Researcher: The target is a DUF2577 domain-containing protein, with this sequence: MELAEVLYLYAQDAMKNGGLTDLTIGTVTGVNPLEITTKVAMAPLRQQVLFLTEPVIEKKIPILQHNHVIHDTYTGGGQSEDNLLQDAIVCYEDGKALPVQNGYIILNRALEVGDKVLLLRVMGGKRFIVLSRVFGGG

The starting design is a 68-residue minibinder: DDSDREFIRELKEIAEVWEAQLAQLRREYEEAKRRGDEEEARKVRIKINILELAKKRLEEFIAKLEAQ

The two are predicted to dock like this:
């Protein structure tokens, strides 16, 4: 896969356009606290300079299960009646049920050591934005 | 504060630069397609896809910062 090579070459082109943007690939080398390394910096990037975007932040929803008597529901015959609702909520993404762990529906997993991420270098390297996870490129 | 305003301003400038770069890459793609250079067209398409994703994520991030 040439994805990382293409991103590296593109990041170099962005630097030539006045240094306003730098895209590069980083590798997560620590979590709690978060540490990310790059080929373009000798020192690891730490939480003080890292800004996470929503796609790389853990998101989970607790599973709610409860019973309701739902009054005045439509039955298709013009009558209303009380109904008992007793189901767990299942969430789908792209036709596949989302994972469930420890009583939570997992919308987005946390970053893990070994993850590859797309980074944007800004303010002369004072801040880095973690734009996305990068899969593939093995 | 002034640091946060400078940050947001720089992010917006980056997004504008990326839009201009996308316009150029799309022209390169069309030129490669016209001359039948399928390998070059595929490479340029990959660059376009990556930059479109990056720009989308950046704009979402800017919007979130401004809503705070």
């Amino acid at each position: 896969m040439e994805l990382a090579e293409v991103l590296y070459l593109y990041a170099q082109d962005a630097m030539k356009n006045g240094g306003l943007t730098d895209l590069t690939i980083g590798t997560v080398t620590g979590v709690n606290p978060l540490e990310i390394t790059t080929k373009v910096a000798m020192a690891p990037l730490r939480q003080q300079v890292l800004f996470l975007t929503e796609p790389v932040i853990e998101k989970k929803i607790p599973i709610l299960q409860h019973n309701h008597v739902i009054h005045d529901t439509y039955t298709g015959g013009g009558q209303s009646e009380d109904n008992l609702l007793q189901d767990a909520i299942v969430c789908y993404e792209d036709g596949k049920a989302l994972p469930v762990q420890n009583g939570y529906i997992i919308l987005n997993r946390a970053l893990e050591v070994g993850d590859k991420v797309l980074l944007l270098r800004v303010m002369g390297g004072k801040r880095f934005i973690v734009l996305s996870r990068v899969f593939g490129g093995g | 504060d002034d640091s946060d305003r400078e940050f947001i301003r720089e992010l917006k400038e980056i997004a504008e630069v990326w839009e201009a770069q996308l316009a150029q890459l799309r022209r390169e793609y069309e030129e490669a397609k016209r001359r039948g250079d399928e390998e070059e067209a595929r490479k340029v398409r990959i660059k376009i896809n990556i930059l479109e994703l990056a720009k989308k994520r950046l704009e979402e991030f800017i919007a979130k910062l401004e809503a705070q």

Where does it sit?

Modeller: Mainly on hydrophobic strand residues of the target, including L23, F51, L120, V122, I129 and L131. Binder helix 1 covers them with F7, L11, I14 and W18, and helix 2 with A54, R57, L58 and F61. All structures here are modelled, so every binding effect is a prediction, not a measurement.

Researcher: Each round is compared with the parent sequence, the best design so far. Evaluate D4M with I46L: better binder, worse binder, or equivalent?

Modeller: A better binder, as predicted, and both substitutions carry forward. In helix 1, M4 gives up the salt bridge to target R127. In helix 2, position 46 leaves target V6 and grazes Y10. Binder F7 and E10 also lose some packing, so the contacts don't explain the gain.

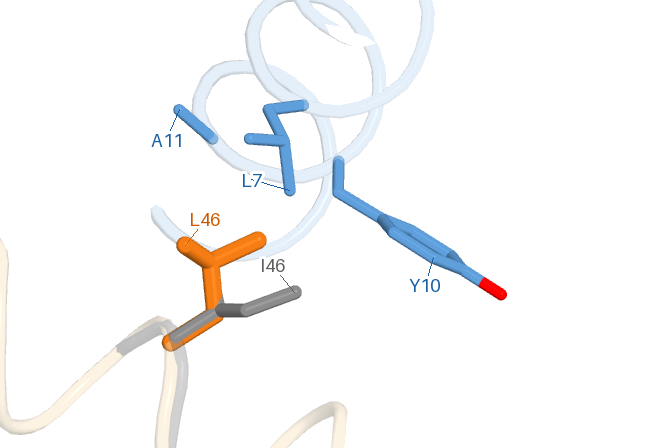
I46L near target L7, Y10 and A11, with the old binder overlaid on the new pose, the old side chain gray, the new one orange and target residues blue. In every panel, a dashed line is a polar contact in that particular model; only those that persist from model to model count as bonds in the text.

Researcher: How is the thermodynamic favourability of binding affected by E10D with L53R?

Modeller: It is predicted to fall sharply, so the parent sequence stays. Binder E10 hydrogen-bonds to the backbone of target M123, and L53 rests on target S132, but the variant cannot be placed reliably. Aspartate may be too short for that bond, or arginine may fit poorly.

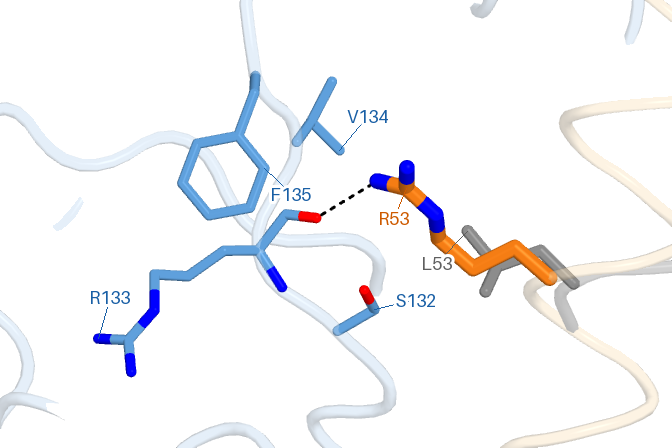
L53R beside target S132, R133, V134 and F135.

Researcher: Is F7W with I14L something I'd regret ordering, binding-wise?

Modeller: Probably; predicted binding gets far worse. W7 keeps target F51 and M123 but loses V122, while L14 meets target L120 as isoleucine does. Binder E10 loses its hydrogen bond. The larger ring may displace helix 1, though the two substitutions aren't separated.

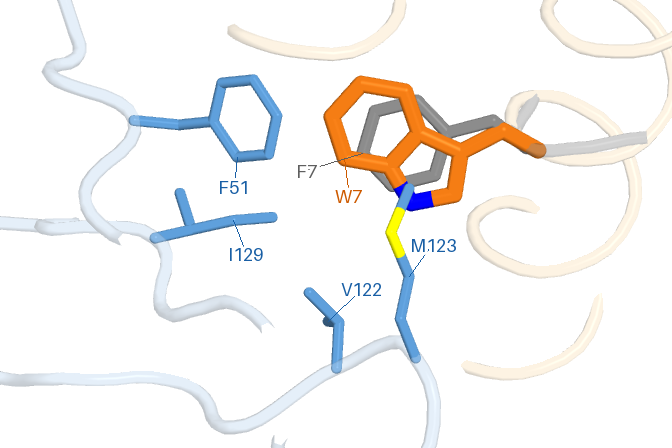
F7W among target F51, V122, M123 and I129.

Researcher: Explain what L11I, I14V and L53E do to binding.

Modeller: They are predicted to impair it. L11 packs against target I129, whereas I11 only brushes it and V122. The smaller V14 still reaches target L120, but E53 keeps little of leucine's contact with target S132. Looser packing across both helices is a plausible cause.

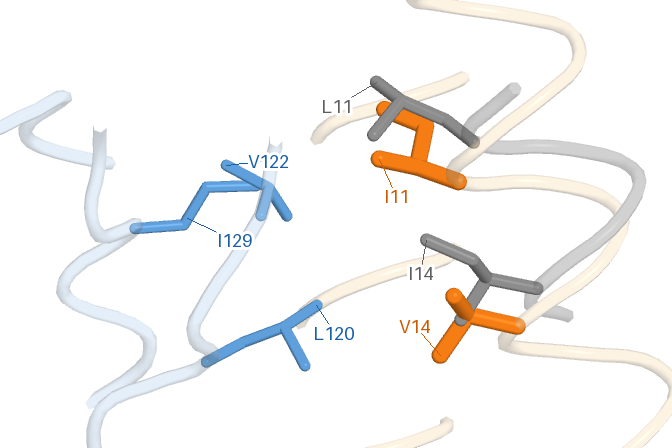
L11I and I14V facing target L120, V122 and I129.

Researcher: Could V17R, L25F and R57N give the binder a tighter hold?

Modeller: Yes, a tighter predicted hold, and all three join the parent sequence. R57 lies against target P55 and L131; N57 leaves P55 but adds a hydrogen bond to the L131 backbone, a natural partner for an amide. In helix 1, F25 newly grazes target L20, and position 17 has no lasting contact either way. Binder F7 and E10 gain packing while A54 loses target L23. The hydrogen bond may help, but its share isn't isolated.

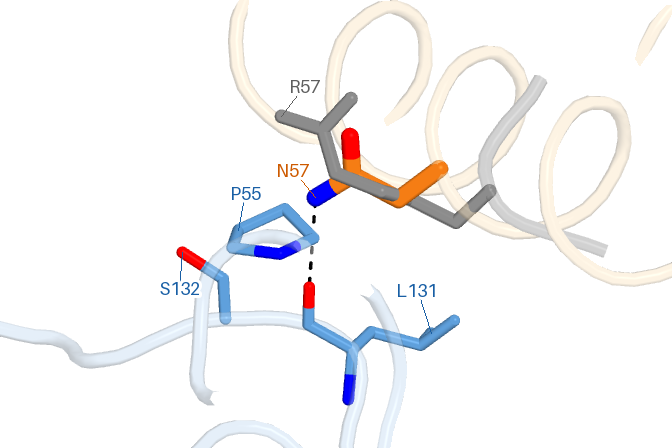
R57N beside target P55, L131 and S132.

Researcher: Evaluate F7V with I50Y: better, worse, or equivalent?

Modeller: A far worse binder by prediction, with no dependable bound position. In the parent sequence, F7 spans target F51, V122, M123, R127 and I129, while I50 in helix 2 has no steady partner. Valine may underfill that patch, or tyrosine may crowd the interface.

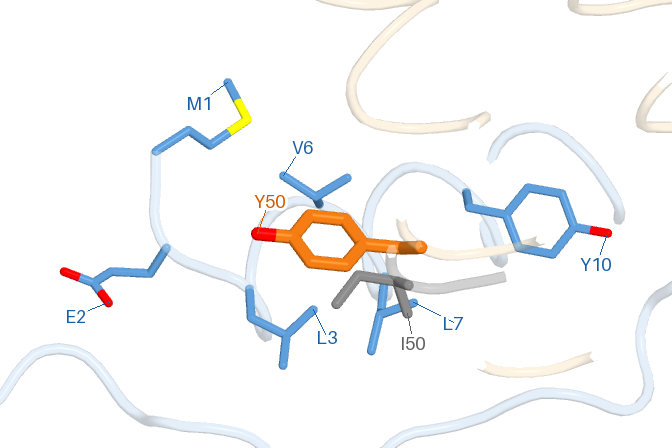
I50Y near target L3, V6, L7 and Y10.

Researcher: What happens to the favourability of binding with S3E and L46A?

Modeller: It is essentially unaffected in the predictions, and neither is kept. E3, early in helix 1, loses serine's hydrogen bond to target R127. A46 touches target V6, where L46 has no stable contact. The serine's bond appears dispensable, unless the changes offset each other.

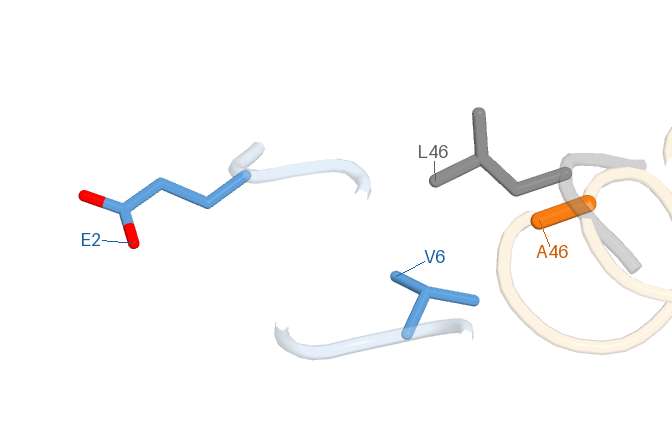
L46A near target E2 and V6.

Researcher: Would I regret ordering F7W, K47L and L58W together?

Modeller: Probably; expected binding gets much worse. W7 retains phenylalanine's partners, and L47 in helix 2 reaches target A14, M15 and L20, which lysine doesn't. Binder F25, L46 and I50 also gain contacts. However, W58 loses leucine's packing on target L120, and binder F61 comes off target F51. The bulky tryptophans may disturb the fit over the strands.

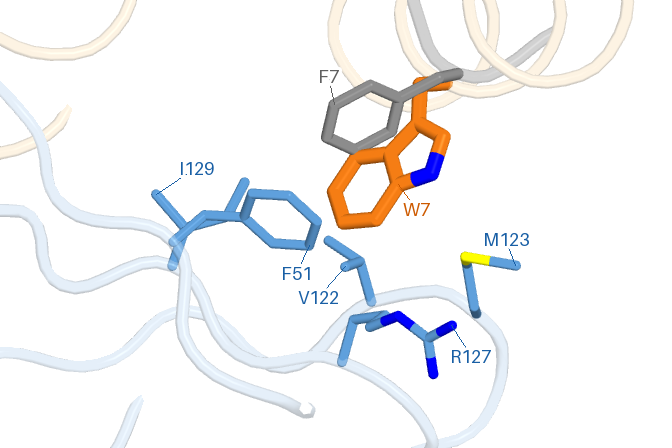
F7W against target F51, V122, M123, R127 and I129.

Researcher: Explain what S3D, E10M and I50M do.

Modeller: They leave predicted binding about unchanged and aren't retained. D3 loses the hydrogen bond to target R127, and M10 keeps target V122 but loses M123, backbone bond included. Binder F7 also sheds some packing. New contacts, from M50 to target L118 and from A54 to target L23, may compensate.

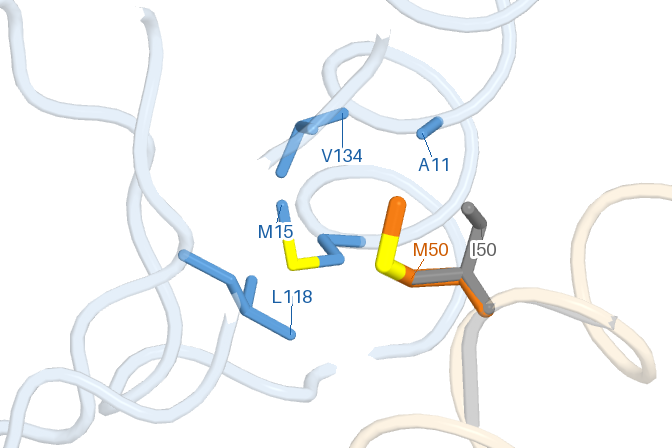
I50M among target A11, M15, L118 and V134.

Researcher: Could E10L with R17T tighten the hold?

Modeller: No, the modelled hold is looser. Leucine's side chain cannot make glutamate's hydrogen bond to target M123, and it also loses the packing there and on V122. Position 17 stays out of contact. Binder A54 gains target L23, but F7 slips off target V122 and R127. The losses around position 10 seem the likelier cause.

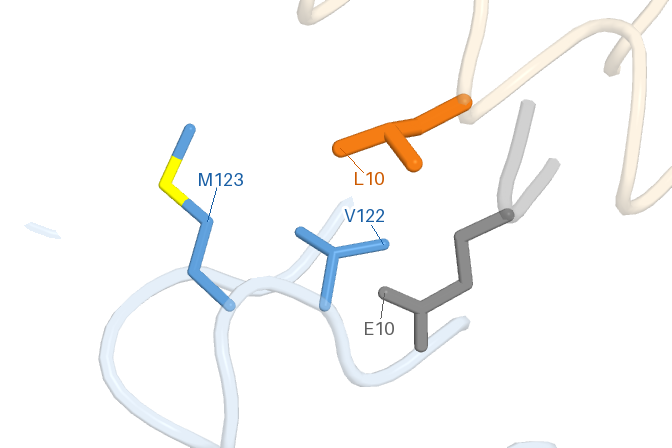
E10L beside target V122 and M123.

Researcher: Evaluate F7L with Y29L: better, worse, or equivalent?

Modeller: Equivalent by prediction, so the parent sequence stands. L7 keeps target F51, V122 and M123 while giving up R127 and I129, and position 29 in helix 1 has no steady partner before or after. Binder W18 and L46 pick up target L20 and V6 respectively, while E10 packs less. Leucine seems to cover enough of the patch without a ring.

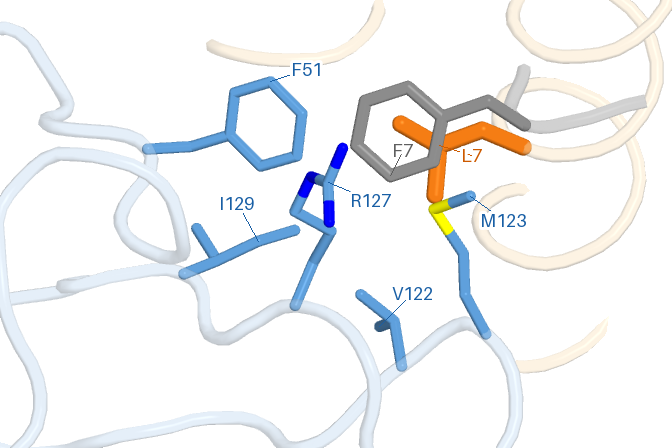
F7L among target F51, V122, M123, R127 and I129.

Researcher: How do L46K and A54L affect the favourability of binding?

Modeller: Computed favourability hardly moves, and neither carries forward. Position 46 remains without a firm contact. L54 settles against target L118 and L131, which alanine only skims, and binder N57 adds a hydrogen bond to target T53. There seems to be room for leucine, but the extra contacts bring no evident benefit.

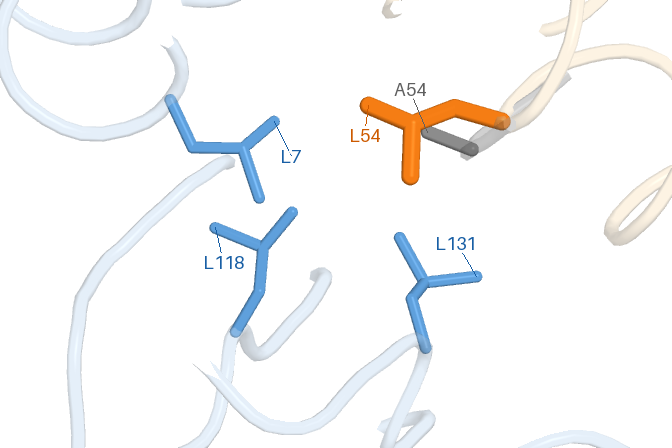
A54L near target L7, L118 and L131.

Researcher: Is F7Q with K64D an order I'd regret?

Modeller: Probably; predicted binding gets far worse. Of phenylalanine's target partners, the polar Q7 keeps only M123. In helix 2, D64 replaces lysine's salt bridge to target E54 with a nearby like charge, which should repel. Binder E10 also loses target V122, though A54 gains target L23.

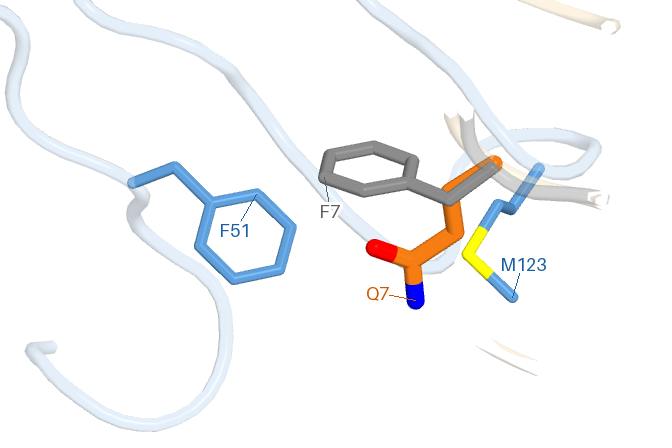
F7Q beside target F51 and M123.

Researcher: Explain what F7Q does when paired with L51V.

Modeller: The pair impairs predicted binding. Q7 again holds only target M123, and the shorter V51 in helix 2 loses target L20. Binder E10 loses packing while A54 again gains target L23. Both glutamine variants suggest that position 7 needs hydrophobic surface. The milder drop here fits an added cost from K64D, without isolating it.

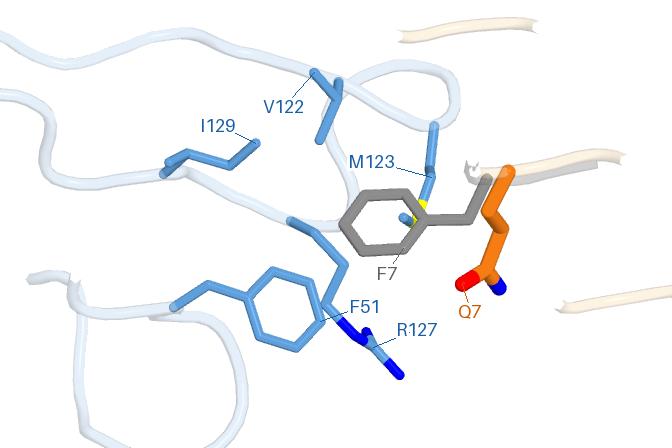
F7Q with target F51, V122, M123, R127 and I129.

Researcher: Could F7L with K47L give a tighter hold?

Modeller: Yes, a tighter hold is predicted, and this becomes the parent sequence. L7 retains target F51, V122 and M123, while L47 replaces an unengaged lysine and packs against the target's helical A14 and M15. Binder F25, K43 and L46 gain target L20, A14 and A11 respectively, though E10 loses packing on target M123. Since F7L is about neutral alongside Y29L, the gain plausibly comes from L47 extending the hydrophobic interface. K47L also appears in the much poorer tryptophan variant, so any benefit depends on context.

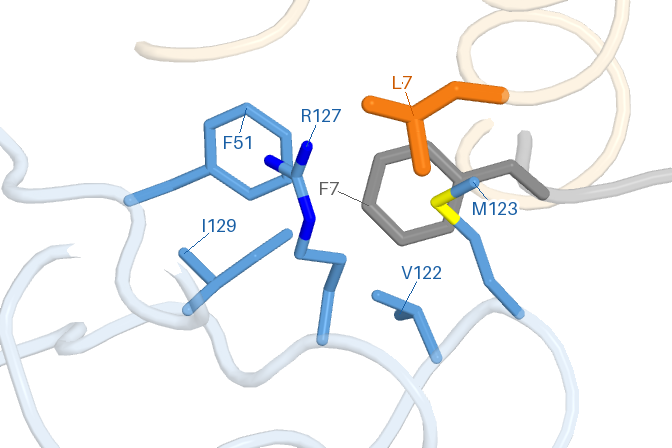
F7L facing target F51, V122, M123, R127 and I129.

Researcher: Evaluate S3E with N49L: better, worse, or equivalent?

Modeller: Equivalent in the predictions, so neither is adopted. S3 has no steady contact in this parent sequence, and E3 now leans on target M123. Position 49 in helix 2 engages the target with neither side chain, so its added hydrophobicity probably goes unused.

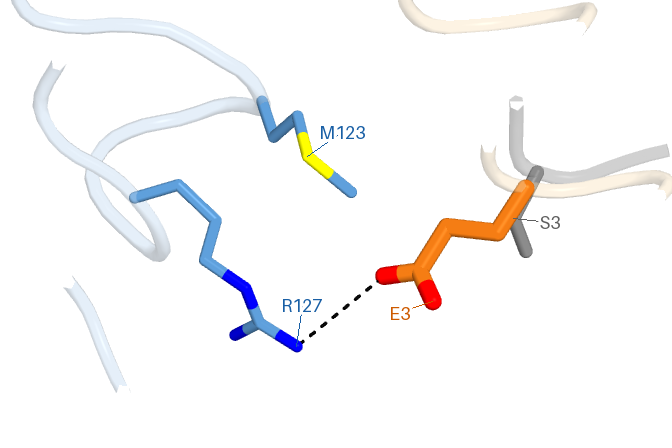
S3E near target M123 and R127.

Researcher: How is the favourability of binding affected by S3E with R9A?

Modeller: It is predicted to stay about level, and the parent sequence remains. E3 again adds a contact with target M123 to no clear effect. Neither arginine nor alanine at position 9 in helix 1 holds the target.

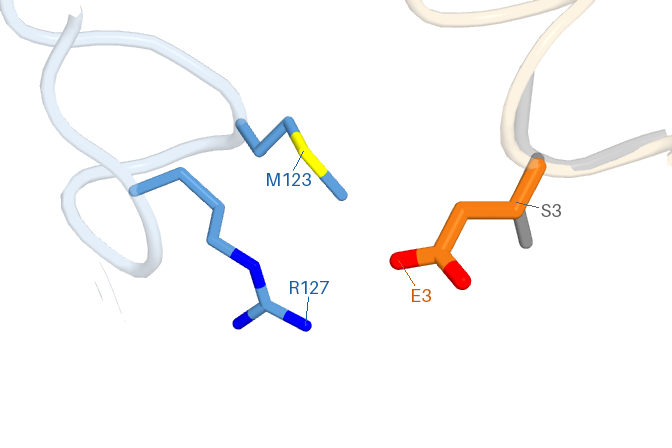
S3E alongside target M123 and R127.

Researcher: Which design is best overall?

Modeller: The one carrying D4M, F7L, V17R, L25F, I46L, K47L and R57N. It is predicted to bind far better than the start, with a confidently modelled interface: DDSMRELIRELKEIAERWEAQLAQFRREYEEAKRRGDEEEARKVRLLINILELAKKNLEEFIAKLEAQ

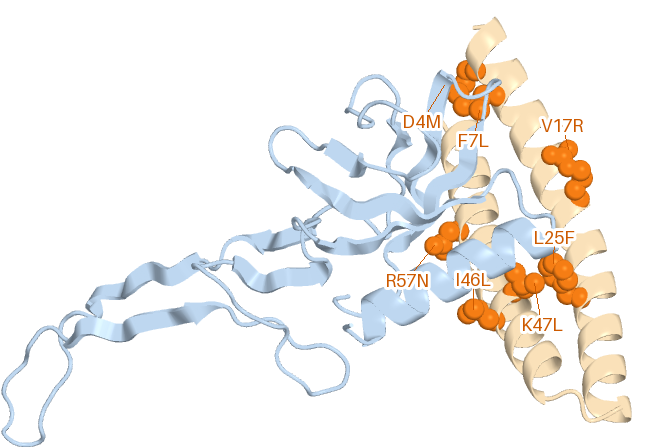
The final complex, with the target pale blue, the binder pale orange and side chains that differ from the start as orange spheres.

Researcher: What does this target want from a binder?

Modeller: The predictions favor close hydrophobic cover of its strands. That means leucine or phenylalanine at binder position 7 against target F51, V122 and M123. Binder L11 and F61 cover target I129, while I14, W18 and L58 gather around target L120. They also favor extending that surface, with binder L46, L47 and I50 along the target helix from Y10 to M15, and binder F25 and L51 on target L20.

The favored polar residues have specific partners: binder E10 and N57 hydrogen-bond to the target backbone at M123 and L131, and binder K64 pairs with target E54. Binder positions 3, 9, 29, 46, 49 and 54 look tolerant of the substitutions tried.

The predictions disfavor designs with tryptophan, valine or glutamine at binder position 7, tryptophan at 58, a charge at 53, or aspartate at 64 facing target E54. Each of those comes with other substitutions, so the individual cautions are inferences.